Mutational analysis of a minibinder against an archaeal split barrel domain

The binder covered a broad surface of the FMN-binding split barrel domain of a general stress protein from a Candidatus Bathyarchaeota archaeon. This surface ran from a patch of aromatic side chains, across strands and loops offering hydrogen-bond partners, to an arginine-rich helix near the C-terminus.

Target sequence: MNEIPGLEESFKNHNVIYLITFDKDGESHSRPMTNYNKNPYGLLWFPTFRNTQKVKDIEENPKVRILFPSGDSDFFFEIEGTASFASRTEVQQKWEWWYLFWHPNQHDKFWIDRSSDHPDRIIINVEPEEARLIHRDRIDYVDKPYRTVRVREALERRK

Starting sequence of the 89-residue minibinder: MDYSKRVKELIKEAKKLIKELKEMAKDDPDIQEQLKRAEKELEMAEKMFEFMQKNGEVSDFDWFFLIQMLDDLLERLDLLLIDVIKKMR

A model of the two together, with the target as the first chain:
Amino acid sequence: MNEIPGLEESFKNHNVIYLITFDKDGESHSRPMTNYNKNPYGLLWFPTFRNTQKVKDIEENPKVRILFPSGDSDFFFEIEGTASFASRTEVQQKWEWWYLFWHPNQHDKFWIDRSSDHPDRIIINVEPEEARLIHRDRIDYVDKPYRTVRVREALERRK
Amino acid sequence: MDYSKRVKELIKEAKKLIKELKEMAKDDPDIQEQLKRAEKELEMAEKMFEFMQKNGEVSDFDWFFLIQMLDDLLERLDLLLIDVIKKMR
């Protein structure tokens, strides 16, 4: 991935980034993701669940974009990459590690079930391929209130 | 942001939706199995929440991840609800 001044600094300082996925019809869906990654030039990882819109989109179209602030209110950094799903071994290691990494002295007081007991836990890997600085007015993706609208529509059809 | 309030709201919504889905799909064993798995993840999220409320060393990363887990769970349940309603038509 090409280097841009300030990209690495911004990426590692943002605990939340936006993951943009695209369905089979080319419609974009975005949502905030917790960013545990420090190096934007290496393989990225994002824990999530099966049977979510992001996973359904990636299963049919592995192209994704990652959006985070540039430090200038008019501009964002955008990383374009290819998504894939991590092995079950990586899921087991990283889903257990998250809490223990931040709280290693508390393992005997709190236990997170191993990922083998939770088959719907997955990890999205993203290979970063291209980065750019994009003006906020050129961002076509919007954070839609996906959940509320779809549930309301489903309930209205039941009536 | 009041993370604790947001987490409580998300847990309440997840419990309500699971209860509704259990009744609507009481005769569908595949959906009941999916709901059992969702309940296990919700119980883990509740344990994480209780621990984080008692621990003064909880970071914003921990709160963001707990919220993301619950958002993902709710989206999963929302998609399941849509599927169940489509089958009833």

The third of the binder's three helices lay along the site, from target W98 and W102, past T34, F49 and K54, to R147 and A154. Its second helix met the target region around F110 and D120. All structures and outcomes were computed, so each change in binding described here is a prediction and not a measurement. Each candidate was compared with its parent, the best design up to that point. Mutations always refer to the binder.

1. The first candidate carried L79N, replacing a helix 3 leucine that rested against target T52, K56 and Y146. The modelled interface improved, and the candidate became the parent. The asparagine exchanged those contacts for one with target N51, including a hydrogen bond to its backbone. A small amide probably suited this largely polar patch better than a hydrocarbon side chain.

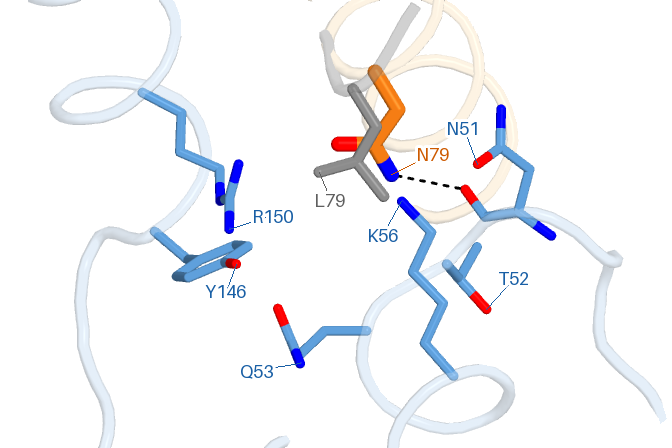
L79N beside target N51, T52, K56 and Y146, with the old side chain in gray, the new one in orange and target residues in blue. In every panel, a dashed line is a polar contact in that particular model; the text goes by what most predictions agree on, which may be fewer bonds.

2. L81F enlarged a helix 3 leucine that had no persistent contact with the target. The predicted effect was strongly negative. The phenylalanine reached target A154 and L155, so the added contact brought no net benefit. The ring may have crowded the target helix, although the contacts alone did not establish a cause.

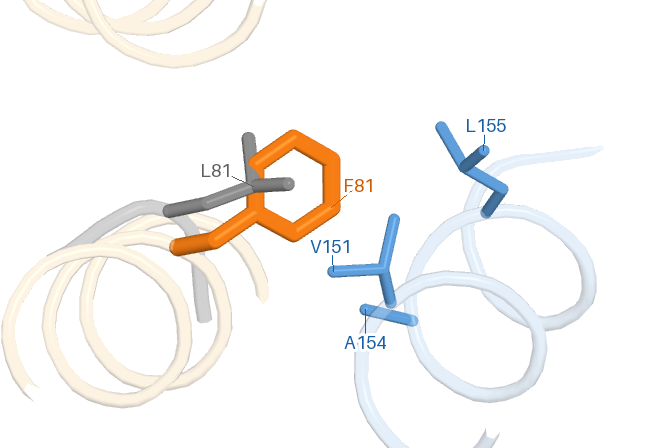
L81F near target V151, A154 and L155.

3. F51G+L74V removed a helix 2 ring that lay against target H103 and Q106, and shortened a helix 3 leucine that touched target R147. The modelled interface deteriorated. The glycine only grazed target K109, the valine held no lasting contact, and binder E13 lost its salt bridge to target R147. Hydrogen bonds gained elsewhere apparently failed to offset these losses, for which neither mutation could be blamed alone.

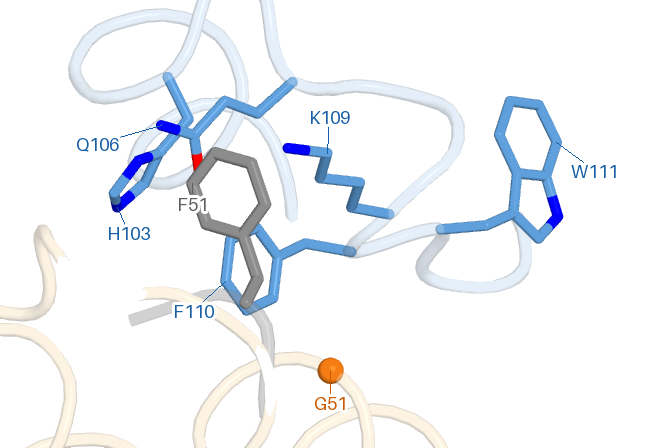
F51G near target H103, Q106 and K109.

4. E75W+D78P replaced two acidic residues of helix 3. E75 had touched target T52 and hydrogen-bonded to the backbone of Q53, while D78 had met target V151 and formed a salt bridge with R147. A large deterioration followed, and the binder could no longer be placed reliably. Tryptophan cannot accept a hydrogen bond as a carboxylate does, and proline tends to disrupt helices, so either could have been responsible.

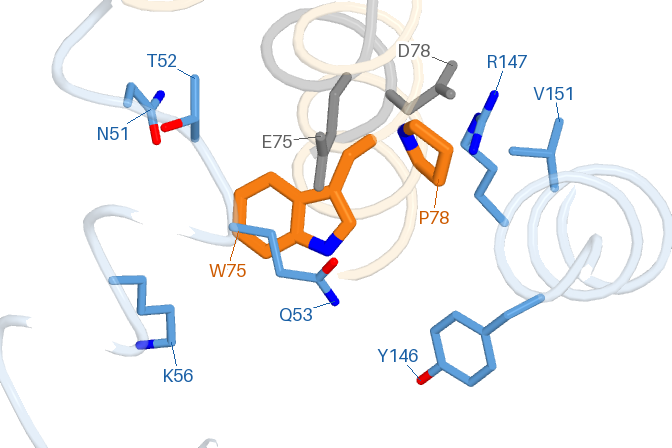
E75W+D78P with target T52, Q53, R147 and V151.

5. F65Y added a hydroxyl to a helix 3 ring seated among target T34, Y36, P47, W95 and W98. The modelled interface deteriorated sharply, leaving no dependable binding geometry. This mostly aromatic pocket probably lacked either the room or a hydrogen-bond partner for a buried hydroxyl.

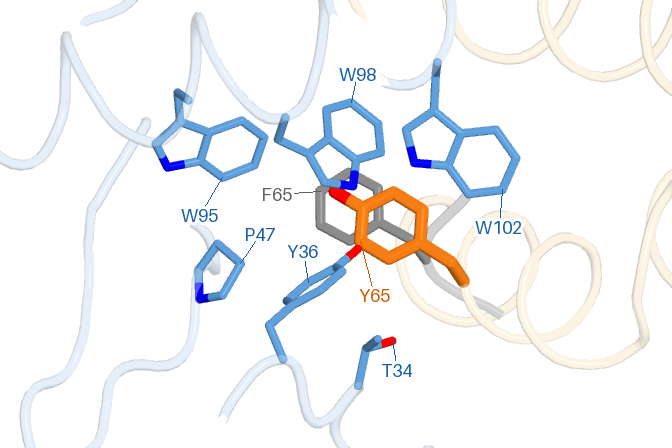
F65Y among target Y36, P47, W95 and W98.

6. In F51M, a flexible side chain replaced the ring adjoining target H103 and Q106. The predicted effect was neutral, and the parent was retained. The methionine made no consistent contact with the target, suggesting that the contacts of the original ring were dispensable.

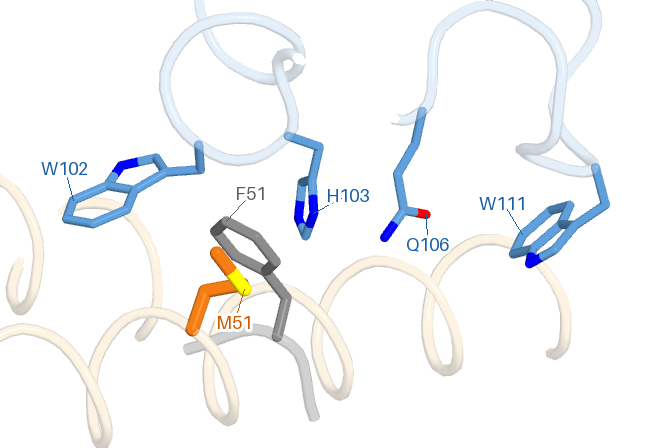
F51M near target W102, H103 and Q106.

7. Q68S+N79M altered two amides on helix 3. Q68 had touched target M33 and hydrogen-bonded to T34 and to the backbones of T34 and P47, while N79 had bonded to the backbone of target N51. The predicted effect was markedly negative. Serine scarcely reached target T34, and methionine settled against target T52 and K56, much as the original leucine had. Loss of the hydrogen bonds was the likely cause, though the share of each position was unresolved.

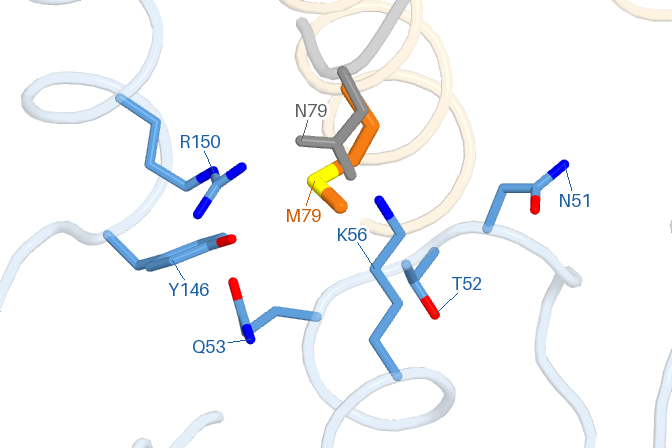
N79M beside target N51, T52 and K56.

8. The next candidate combined M44F+K47Q+D78A. In the parent, M44 and K47 on helix 2 lay against target Y99 and W111, respectively, and D78 paired with target R147 while touching V151. The modelled interface deteriorated. Phenylalanine kept the contact with target Y99, glutamine only brushed F110 and W111, and alanine retained only V151. Reduced contact at binder positions 47 and 78 may have contributed, but target R147 found a new partner in binder D71, so the lost salt bridge was an incomplete explanation.

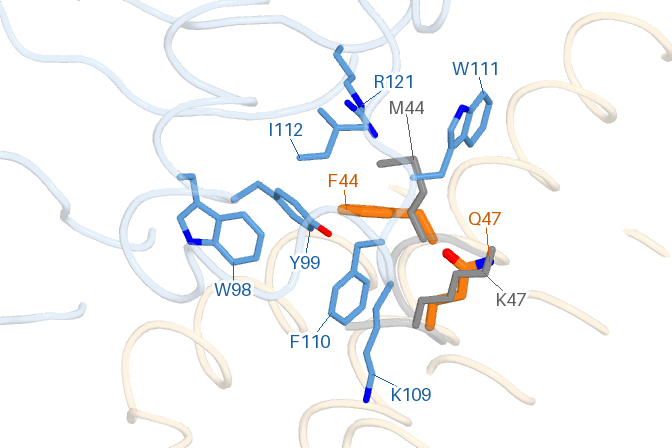
M44F+K47Q near target Y99, F110 and W111.

9. D62M+F64H changed the early part of helix 3, where D62 skimmed target W98 and W102 and F64 lay against target N15 and V16. The predicted effect was positive, and both mutations joined L79N in the parent. Methionine now rested on target W102, while histidine kept the contact with V16. An uncharged, hydrophobic side chain plausibly suited the tryptophans better than a carboxylate, although neither mutation was tested separately.

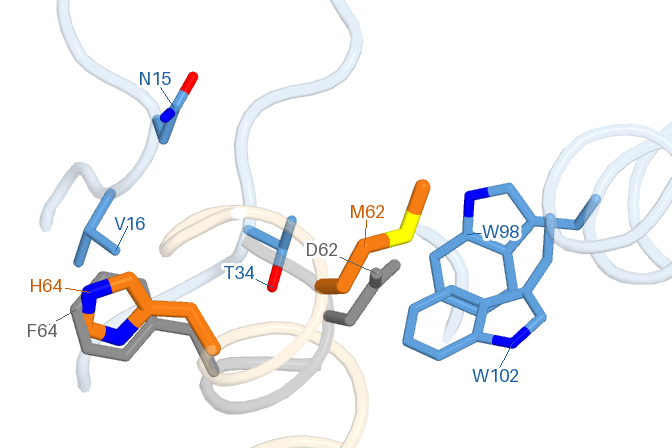
D62M+F64H with target N15, V16, W98 and W102.

10. L17R introduced a charge at a helix 1 position with no regular target contact. The modelled interface was essentially unchanged, and the mutation was not kept. The arginine also stayed clear of the target, which probably explained the lack of effect.

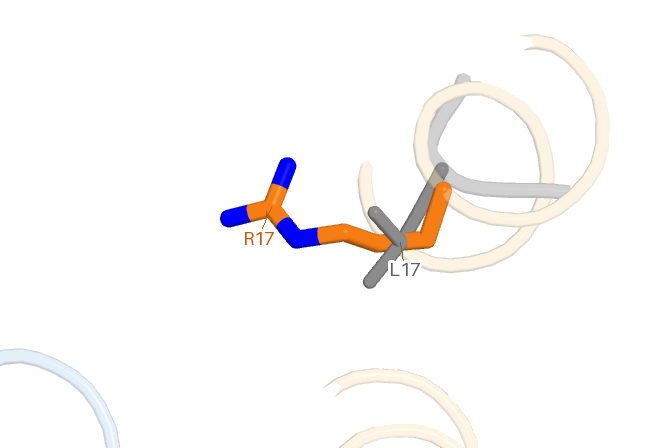
L17R, with no target residue close enough to be drawn.

11. F61H+L73M+E75K spanned much of helix 3. F61 had lain against target N15, T34 and Y36, L73 had just reached target F49, and E75 had hydrogen-bonded to target Y146 and the Q53 backbone. The predicted effect was severely negative, and the binder's position became uncertain. Charge reversal at position 75 was a plausible cause, since lysine removed a hydrogen-bond acceptor in a basic neighbourhood, but the other mutations could not be excluded.

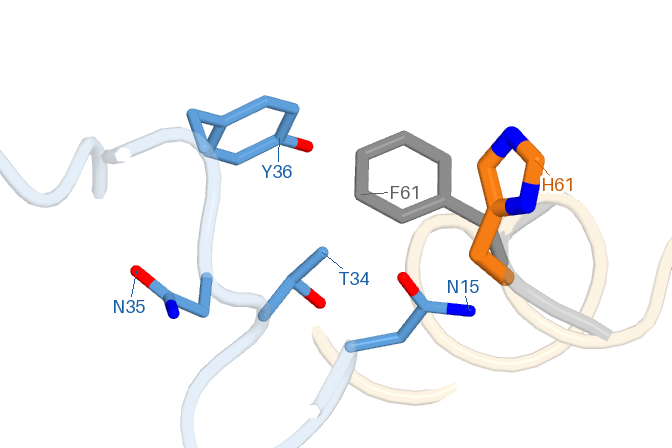
F61H, laid onto the parent's pose, near target N15, T34 and Y36.

12. R37Q+K40I+D72T removed three charges. On helix 2, R37 had touched target P119 and paired with D120, whereas K40 had no stable partner. On helix 3, D72 had hydrogen-bonded to target T48, touched F49 and formed a salt bridge with K54. The modelled interface deteriorated greatly, and no trustworthy arrangement emerged. Neutral replacements could not preserve either salt bridge, which may have accounted for the result.

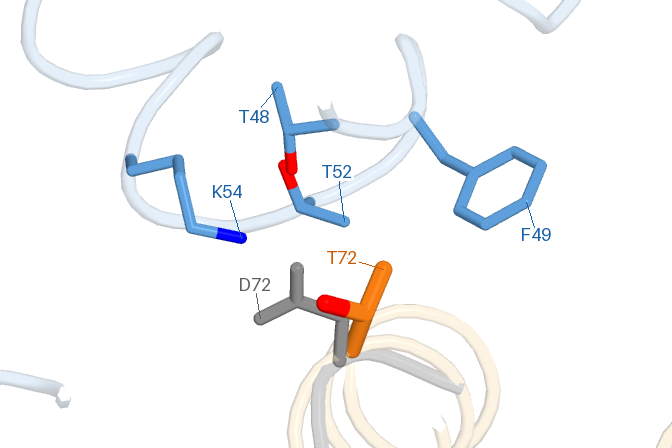
D72T beside target T48, F49 and K54.

13. A45F+M52F+E75D placed rings at two helix 2 positions lacking regular target contacts and shortened the acid that met target T52, Q53 and Y146. The modelled interface improved, and all three mutations passed into the parent. Binder F45 reached target F49, F52 made no lasting contact, and D75 preserved the hydrogen bonds to target Y146 and the Q53 backbone. The new aromatic contact offered the simplest explanation, but it was not isolated, and the binder also gained contacts with target H118 and W98.

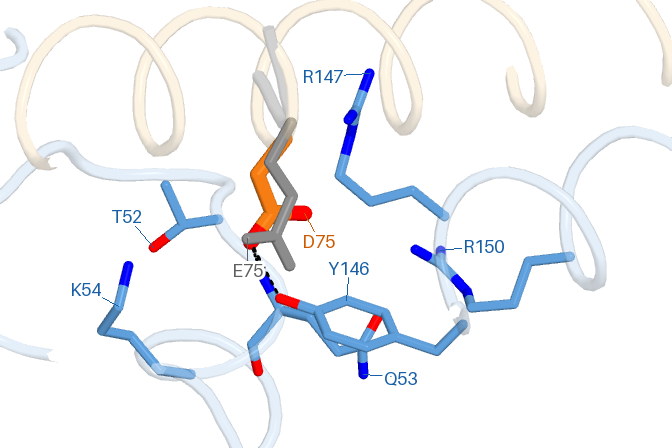
E75D beside target T52, Q53 and Y146.

14. M48V+D72Y shortened a helix 2 methionine lying against target W98 and F110, and replaced the aspartate that engaged target T48, F49 and K54. The predicted effect was strongly negative, with no reliable placement of the binder. As in candidate 12, loss of the carboxylate at position 72 was a likely contributor, here perhaps compounded by the bulk of tyrosine or the shorter reach of valine.

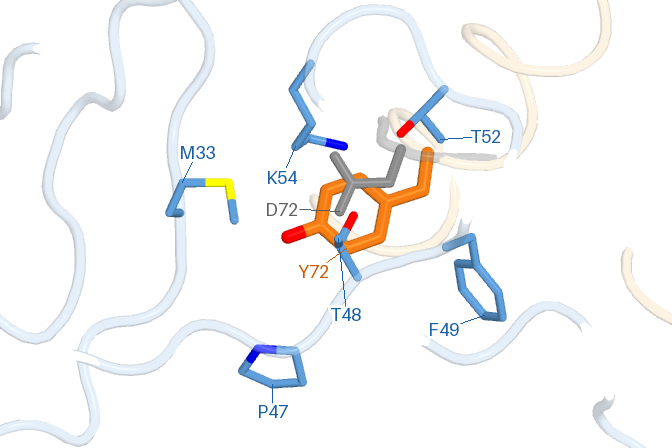
D72Y near target P47, T48, F49 and K54.

15. In K47I+D75N+I85Y, the original lysine had lightly touched target F110, the aspartate had hydrogen-bonded to target Q53 and Y146, and the isoleucine, late in helix 3, had met target A154 and R158. The modelled interface deteriorated steeply, and new contacts could not be assigned with confidence. Because asparagine resembles aspartate in size, the result hinted that charge mattered at position 75. A large ring against the target's terminal helix, as in candidate 2, was another possible cause.

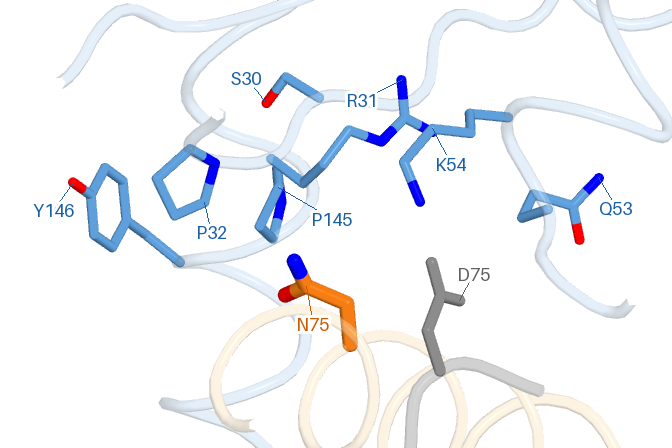
D75N near target Q53, K54 and Y146.

16. H64Y+L73P changed a histidine that touched target V16 and bonded through its own backbone to target T34, together with a leucine at the fringe of target F49. The predicted effect was large and negative. Tyrosine still met target V16 and proline contacted F49, but binder F61 and M62 lost their contacts with target Y36 and W98, respectively. Proline in the middle of helix 3 may have distorted the main binding element, although a cost from tyrosine remained possible.

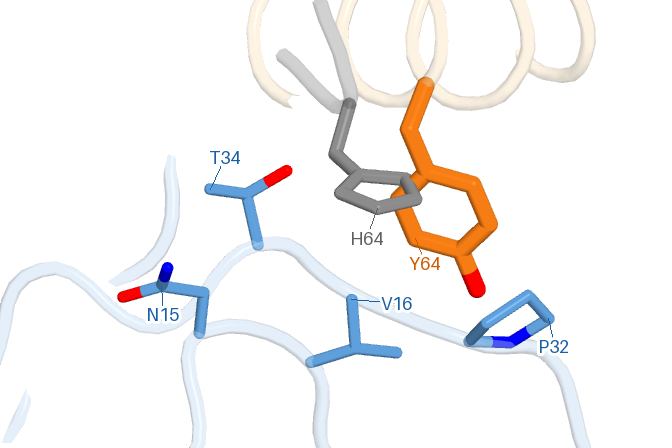
H64Y beside target N15, V16 and T34.

17. F61L substituted an aliphatic side chain for the ring against target N15, T34 and Y36. The modelled interface was neither better nor worse, and the parent stood. Leucine kept the same partners, suggesting that hydrophobic bulk was sufficient here. The salt bridges from binder E13 and D78 to target R147 disappeared without evident net cost.

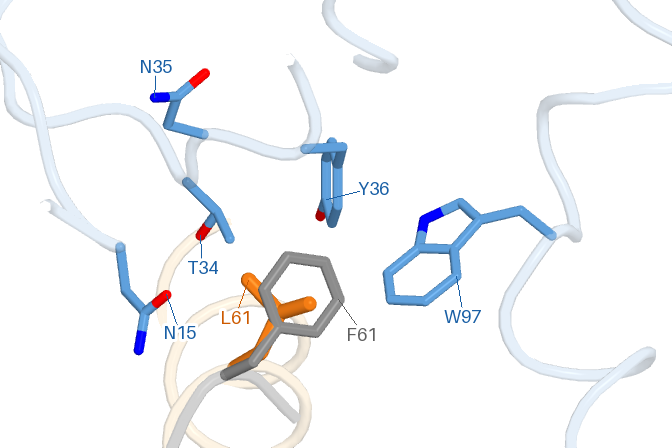
F61L beside target N15, T34 and Y36.

18. M88R replaced a methionine at the end of helix 3 that had only glancing contact with target R158. The predicted effect was negligible, and the mutation was not adopted. The arginine had no steady partner and could presumably turn toward solvent, away from the like charge.

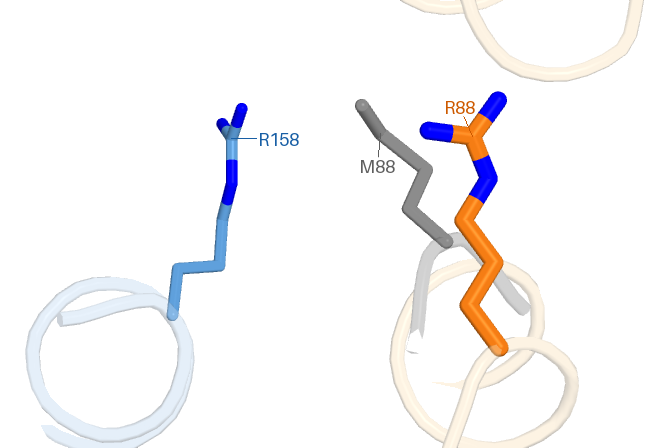
M88R near target R158.

The best design was candidate 13, which carried A45F+M52F+D62M+F64H+E75D+N79 in place of the starting residues, the last arising from L79N. Its interface was modelled with confidence and was predicted to be much better than that of the starting design.

Final sequence: MDYSKRVKELIKEAKKLIKELKEMAKDDPDIQEQLKRAEKELEMFEKMFEFFQKNGEVSDFMWHFLIQMLDDLLDRLDNLLIDVIKKMR

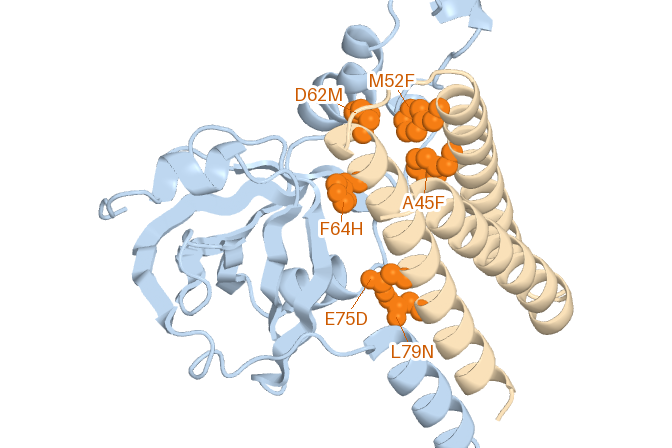
The final complex, with the target in pale blue, the binder in pale orange and the side chains that differ from the start as orange spheres.

Overall, the predictions favored an unbroken helix 3 whose chemistry followed the target surface. At the aromatic end, they favored phenylalanine at binder position 65 and either phenylalanine or leucine at 61. Hydrophobic binder residues M62, M48 and F45 covered target W102, W98, F110 and F49, although these positions were only ever changed alongside others. Across the polar centre, the preferred binder residues were amides at 68 and 79 that reached the target backbone, aspartate at 72 facing target K54, and an acid at 75 beside target Q53 and Y146. Of these polar preferences, only that at 79 rested on a single mutation.

Binder positions 17 and 88 tolerated arginine, and position 51 tolerated methionine. The predictions disfavored a hydroxyl on the ring at 65 and phenylalanine at 81. On the less direct evidence of combined mutations, they also disfavored proline within helix 3, a shortened side chain at 68, and loss of the negative charge at 72 or 75.